User: Which surface of the target, a RES domain-containing protein, does this 66-residue minibinder cover?

Target: MRIYRITRTQYIDDLSGEGARLYGGRWNRVGDAVVYFAENLSLCLLEIIVHVDYAGIPLDYSFIEVEIPDSTIKIIQSIDFIESKWSSEEAVNKLQTLGSSWLKKKESLAMKVPSAVMHQDNNILVNPSHKDFAKLKIIRTGKMDFDPRLLR

Starting binder: MTLPEKVEASYDELVAEFPDFADEIEFAFAVLRQFLRHAPPPGENGEPVLADARRMIREYLRRRRQ

Backbone model:
Amino acid sequence: MRIYRITRTQYIDDLSGEGARLYGGRWNRVGDAVVYFAENLSLCLLEIIVHVDYAGIPLDYSFIEVEIPDSTIKIIQSIDFIESKWSSEEAVNKLQTLGSSWLKKKESLAMKVPSAVMHQDNNILVNPSHKDFAKLKIIRTGKMDFDPRLLR
Amino acid sequence: MTLPEKVEASYDELVAEFPDFADEIEFAFAVLRQFLRHAPPPGENGEPVLADARRMIREYLRRRRQ
């Protein structure tokens, strides 16, 4: 399976999950290292758009395209665990509990979870501490420099 | 149509459908254009990426418009 991540160019080669470990995320508590990917590039694009503060937008992004074996992916079917709003503090606490448990138990290399931005599409969480991390293969990386004058 | 021509047609269609979100669509397509300038892996092309972007942006903007 091919999976995608867009981040600041300076961080594109960092697959340690340090950012998530320091600051937490939707599916992980502070202290848990995890790397967030999307199942397609267009979801990465959309995630940037929904979090954009147009004042002071950094424009030095890169993409990374990675391949992982399908057998290393645990699929979450539990949208019914979260019948409330995905953005609510209660929903995020439930998601963080689920993700932190999966990370701690090292149940699989990756976990496929519904995207909060696009529920029909998925994020792929990768545990950098899992024994199968070496099965992750970088296919390509690339800089995506764009002219801020085209936006503003 | 070539892929670049399909990209611009998709951009034009989305702006026409969602004129109040023209800035969001412009930003999304600026990023998409930059990605598509990178050569795809052997035996692949950028057509599925455009198709996914078009579908996802439309679905997202329909939700925002409500």

Expert: It covers a largely hydrophobic patch formed by the target's L41 to V50 helix and the neighbouring strands and loops. Binder helix 2 runs from target Y54, past F146 and M144, to R140, while helix 3 lies against target S42, L46, M118 and D121. All structures and binding effects here come from computation, not experiment. Each design edits the parent sequence, meaning the best binder so far.

User: Binder H38 rests on target F63 and G142 and hydrogen-bonds to the K143 backbone. Is H38R likely to hurt the interaction?

Expert: Yes, it likely hurts a great deal. The binder cannot be placed reliably on the target, so there are no contacts to explain why.

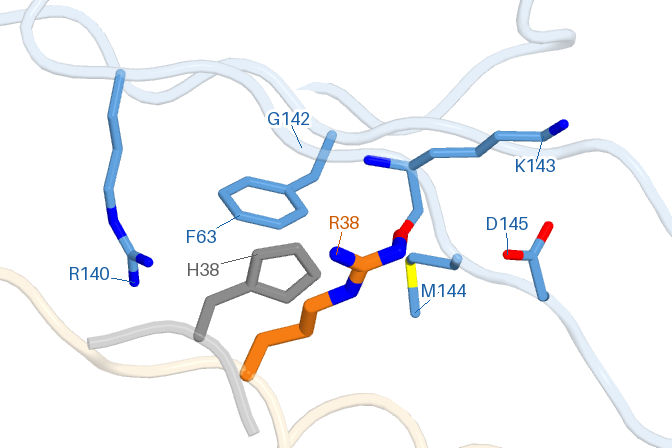
H38R near target F63, G142 and K143, with the old side chain gray, the new one orange and target residues blue. Here and below, any dashes link polar atoms that lie close in one sampled model; a bond that most other predictions lack is treated as absent in the text.

User: Binder Q34 touches target M144, D145 and F146 and hydrogen-bonds to the D145 backbone. What is the expected effect of editing it along with that histidine, as Q34S+H38R?

Expert: Binding is expected to stay about the same. S34 touches target F63 and M144 and bonds to the K143 backbone, while R38 meets target F63 and R140 and bonds to the T141 backbone. A smaller residue one helical turn away may give arginine room to settle.

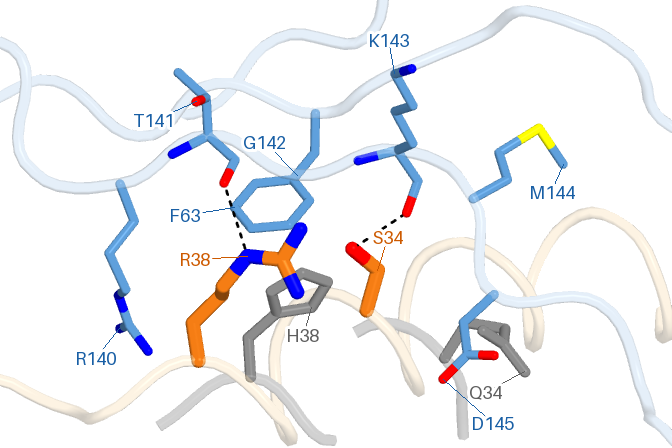
Q34S+H38R beside target F63, R140, T141, K143 and M144.

User: Binder F35 sits against target L41, F63 and R140. In which direction does F35L push binding?

Expert: Nowhere much; predicted binding stays put. Leucine keeps target L41 and exchanges the others for L45 and M144, while binder H38 loses its bond to target K143. The gains and losses may cancel.

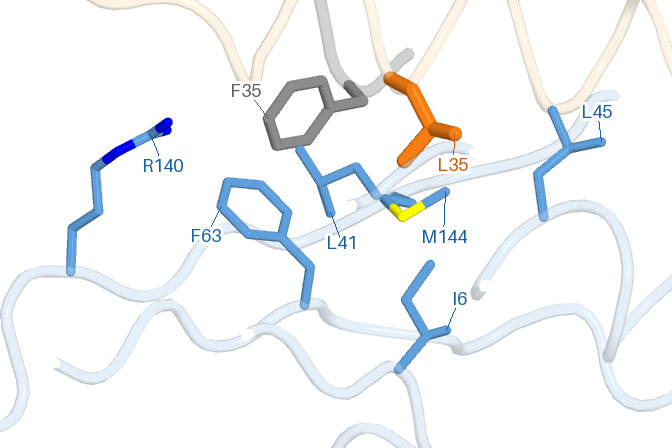
F35L among target L41, L45, F63, R140 and M144.

User: Binder E24 touches target I49, and binder E59 touches target M118. Can E24D+E59Q out-bind the parent sequence?

Expert: No, it is predicted to bind worse. D24 hydrogen-bonds to target Y54 instead of touching I49, and Q59 stays on target M118. Lost packing or altered charge could be responsible, but the edits cannot be separated here.

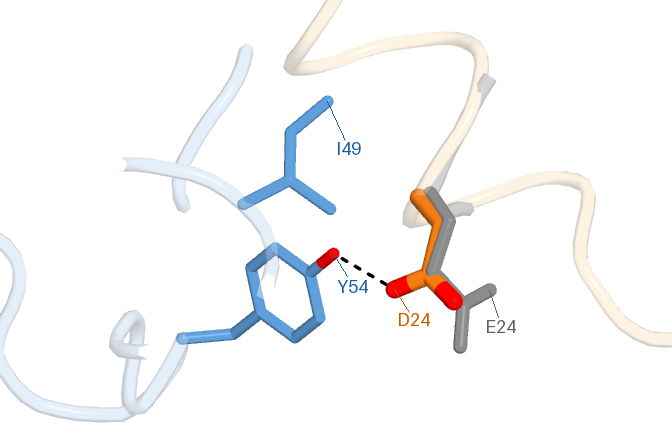
E24D with target I49 and Y54.

User: State how Q34S alone, replacing the glutamine on target M144, D145 and F146, alters the interaction.

Expert: The modelled interaction is diminished. Serine keeps the bond to the target D145 backbone and the F146 contact, but no longer packs against M144 or D145. It probably leaves some surface uncovered that its present neighbours cannot make up for.

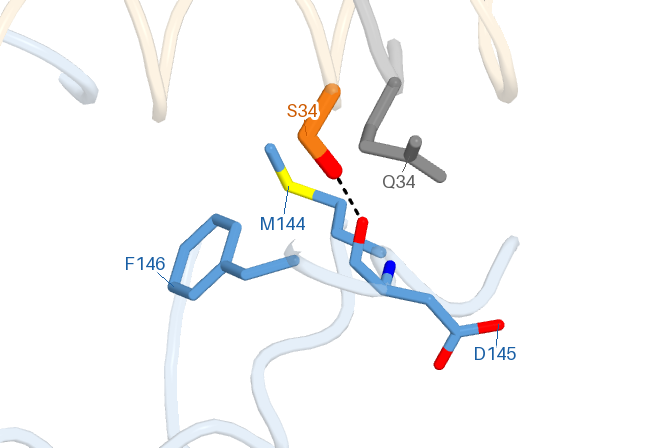
Q34S beside target M144, D145 and F146.

User: Were the binder to carry Q34S+F35L, replacing both that glutamine and the phenylalanine on target L41, F63 and R140, how would it fare?

Expert: Likely far better, and this becomes the parent sequence. S34 touches target M144 and F146 and keeps the D145 backbone bond, while L35 nestles among target I6, L41, L45 and M144. Binder R37 also bonds to the target D145 backbone, and binder A39 reaches target L41 and F63. Neither edit helps alone, so the two smaller side chains together may let the helix seat more snugly.

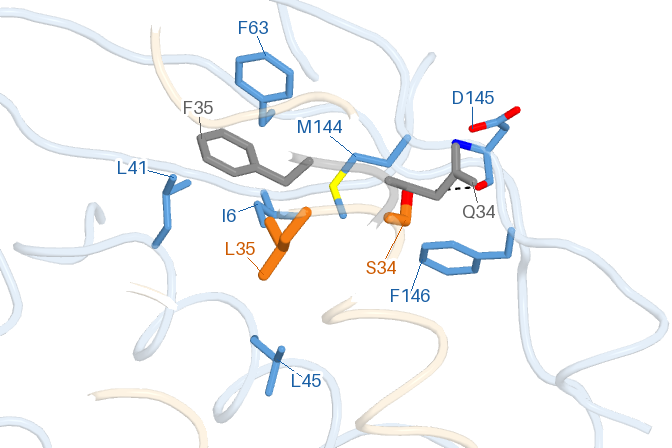
Q34S+F35L among target I6, L41, L45, M144, D145 and F146.

User: Binder F27 now contacts target I48, V52, Y54, I57 and L151, and binder V31 contacts target L45 and F146. Is F27Y+V31T likely to hurt?

Expert: Yes, a large loss is predicted. Y27 lies against target I48, I49, V52, I57 and F146, T31 keeps valine's partners, and binder L35 loses target L45. Both edits bring a hydroxyl into greasy surroundings, where shedding water without gaining a hydrogen bond is probably costly. Either could be the main cause.

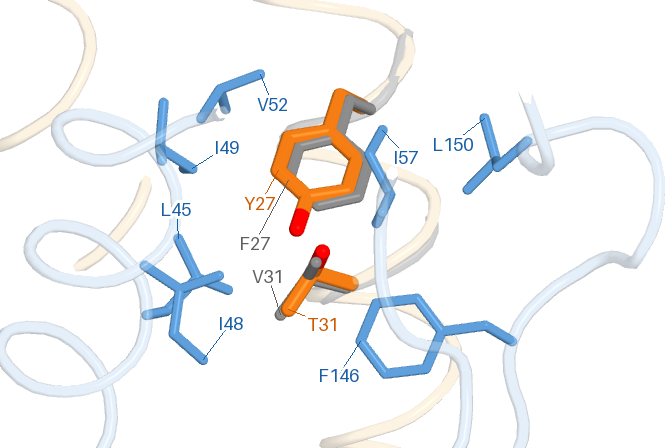
F27Y+V31T among target L45, I48, I49, V52, I57 and F146.

User: Binder H38 touches target M144 and hydrogen-bonds to D145, while binder M56 spans target S42, L43, L46, M118 and D121. What effect is expected from H38E+M56A?

Expert: It is expected to diminish binding greatly. E38 only grazes target R140, and A56 scarcely reaches target S42 and L46. Alanine probably leaves a cavity, and glutamate may be repelled by target D145, though this pair cannot show how much each matters.

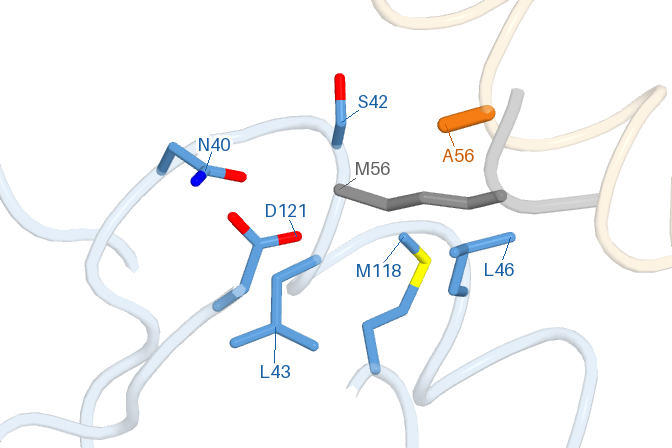
M56A with target S42, L43, L46, M118 and D121.

User: Binder P40, in the loop after helix 2, just brushes target R140, and binder H38 sits on target M144 and D145. In which direction does H38R+P40A push binding?

Expert: Neither way, by prediction. R38 touches target D145 and bonds to the K143 backbone, and A40 lightly meets target L41 and R140. Arginine again seems tolerable when binder position 34 is serine.

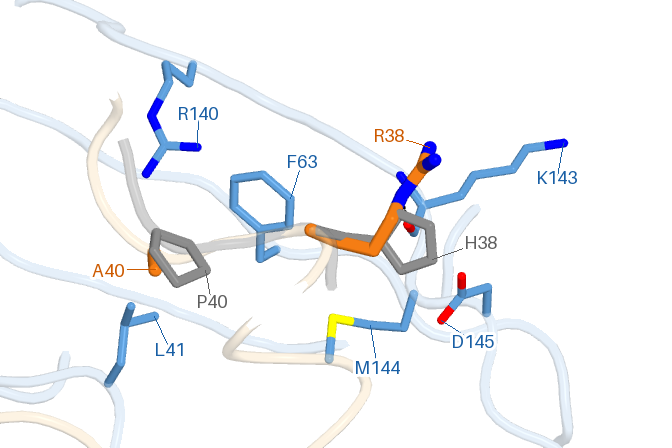
H38R+P40A near target L41, R140, K143 and D145.

User: Can M56A alone, replacing the methionine on target S42, L43, L46, M118 and D121, out-bind the parent sequence?

Expert: No, its computed binding falls far short. Alanine retains only target L46, and the backbone of binder V49 loses its hydrogen bond to target S42. Methionine's long, flexible side chain appears to fill this hollow and anchor helix 3, which a methyl group cannot do.

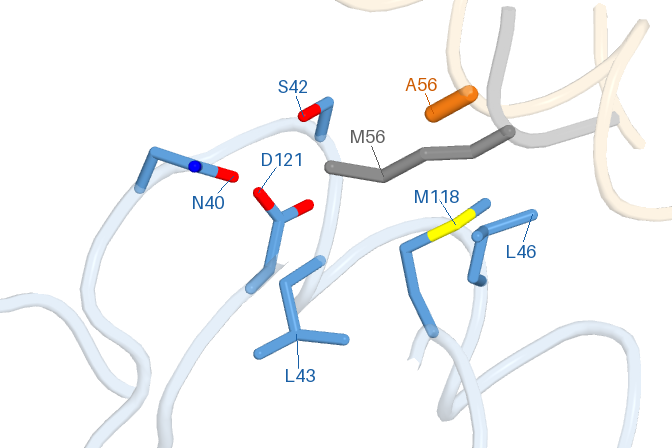
M56A amid target N40, S42, L43, L46, M118 and D121.

User: State how P40V, replacing the proline that skims target R140, alters the interaction.

Expert: The predicted interaction is enhanced, and P40V joins the parent sequence. Valine itself hardly touches target L41 and R140, but binder E26, F27 and V31 gain contacts with target L151, F146 and I48, respectively. The benefit may be indirect, with the altered loop letting helix 2 settle differently.

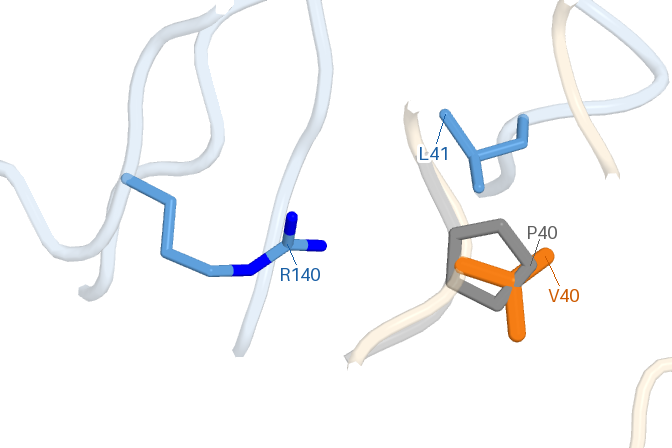
P40V beside target L41 and R140.

User: Binder F27 now contacts target I48, I49, V52, Y54, I57 and F146. Binder A39 touches target L41 and F63, and its backbone bonds to target R140. Were the binder to carry F27E+A39R, how would it fare?

Expert: Likely far worse than the parent sequence. No dependable bound arrangement emerges. A charge in the hydrophobic pocket or a bulky arginine in alanine's place could each be disruptive, but no contacts confirm either.

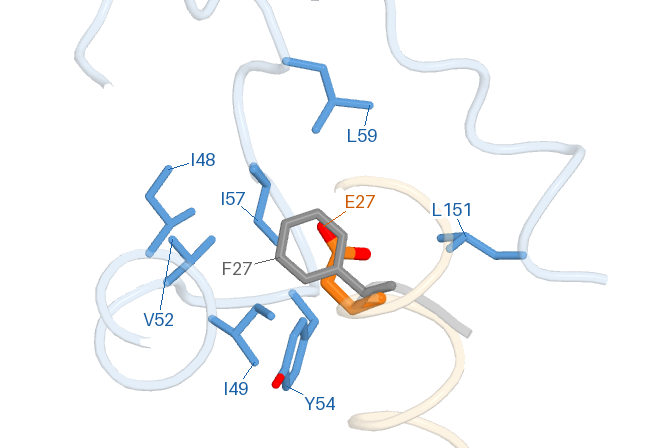
F27E with target I48, I49, V52, Y54 and I57.

User: Binder V31 rests on target L45, I48 and F146, and binder V40 grazes target L41 and R140. Is V31W+V40E likely to hurt?

Expert: Yes, it likely hurts badly. W31 keeps those partners and adds target I57, Y61 and M144, and the E40 backbone bonds to target R140. However, binder F27 loses target I48 and F146. Tryptophan may crowd its neighbour out of the pocket, although the glutamate could also contribute.

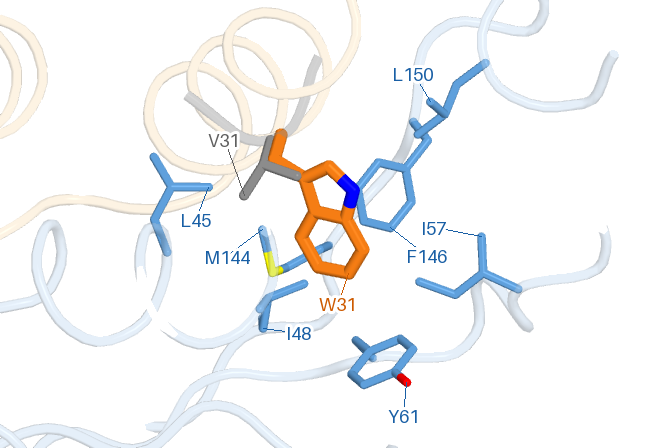
V31W among target L45, I48, I57, Y61, M144 and F146.

User: Binder D23 has no lasting contact with the target. What is the expected effect of D23E?

Expert: Essentially none is expected. Glutamate makes no steady contact either and keeps the same charge, so the target probably sees little difference.

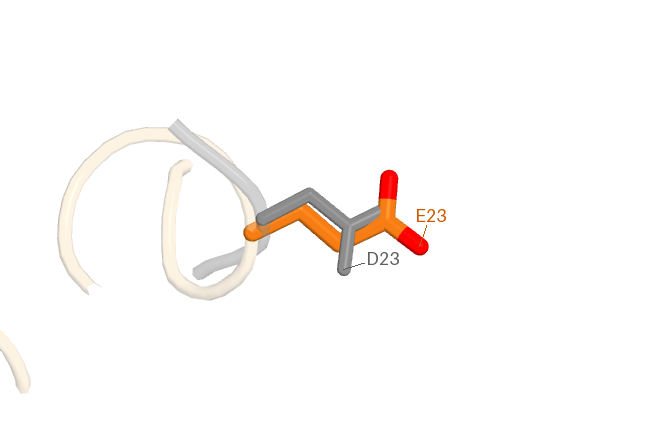
D23E, with no target residue near enough to draw.

User: Binder L32 leans on target L45. In which direction does L32M push binding?

Expert: Modelled binding stays about level. Methionine also leans on target L45, suggesting that either hydrophobic side chain serves.

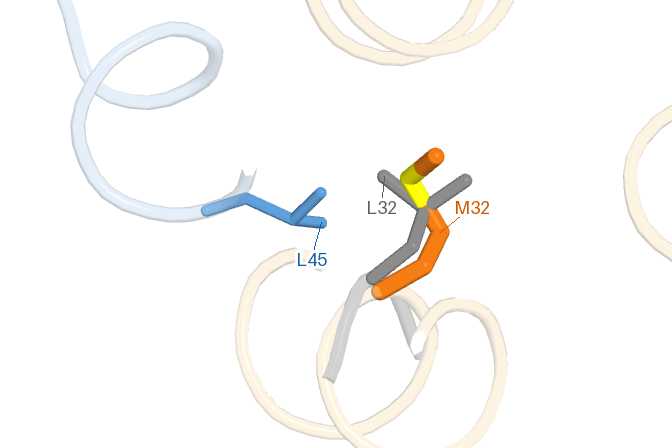
L32M next to target L45.

User: Binder M56 still spans target S42, L43, L46, M118 and D121. Can M56Y out-bind the parent sequence?

Expert: No, it is predicted to bind less well. Tyrosine keeps those contacts and adds hydrogen bonds to target N40 and D121, but the backbone of binder A53 loses its bond to target S42. The rigid ring may displace helix 3, costing more than the new bonds repay.

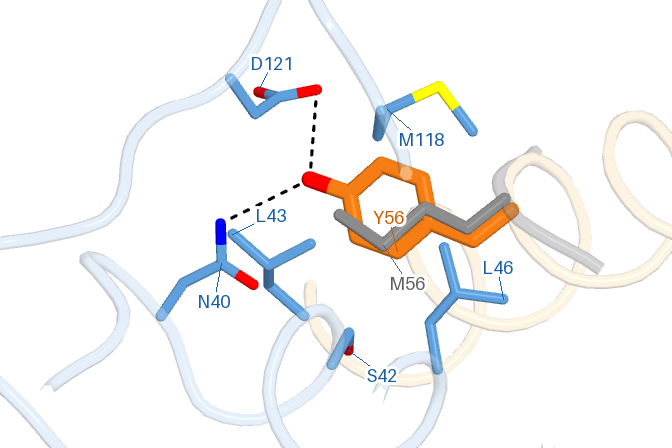
M56Y among target N40, S42, L43, L46, M118 and D121.

User: Binder E24 now lies against target Y54. State how E24M alters the interaction.

Expert: It leaves the computed interaction about unaltered. Methionine also lies against target Y54, so that contact does not seem to need a charge.

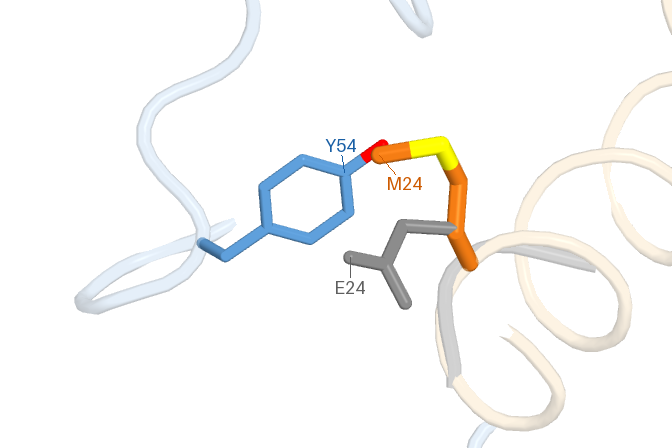
E24M beside target Y54.

User: Which design is best overall, and what does this target want from a binder?

Expert: The best carries Q34S+F35L+P40V. It is predicted to bind far better than the start, with a confidently modelled interface.

Final binder: MTLPEKVEASYDELVAEFPDFADEIEFAFAVLRSLLRHAVPPGENGEPVLADARRMIREYLRRRRQ

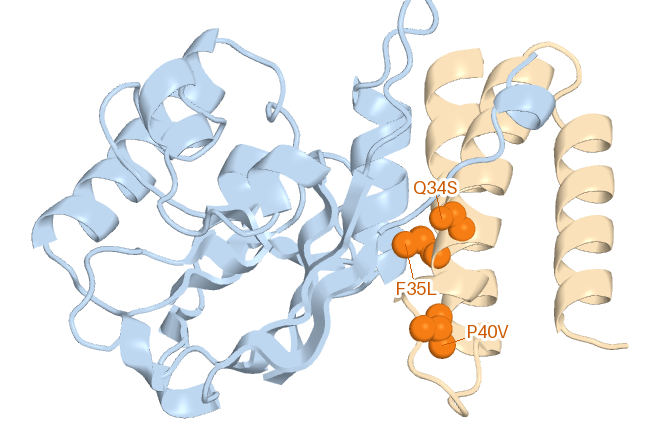
The whole final complex, with the target pale blue, the binder pale orange and the side chains from Q34S+F35L+P40V as orange spheres.

The predictions favor a hydrophobic face of well-fitted side chains. On binder helix 2, that means phenylalanine at 27 against target I48, V52 and Y54, and compact valine at 31 against target L45 and F146. Serine at binder 34 and leucine at 35 are favored as a pair, with serine bonding to the target D145 backbone and leucine covering target L41, L45 and M144. Alanine is retained at binder 39, and valine is preferred to proline at 40.

On helix 3, flexible methionine is favored at 56, filling the space by target L43, L46 and M118 while the nearby binder backbone bonds to target S42. The salt bridge from binder R55 to target D121 and the packing of binder Y60 on target L46 and V50 persist, though no edit tests them. Binder positions 23, 24 and 32 allow some variation.

The predictions argue against alanine or tyrosine at binder 56, and against arginine at 38 while 34 is still glutamine. With less certainty, since these edits come in pairs, they also disfavor polar or charged groups at binder 27 and 31, and bulky side chains at 31 and 39.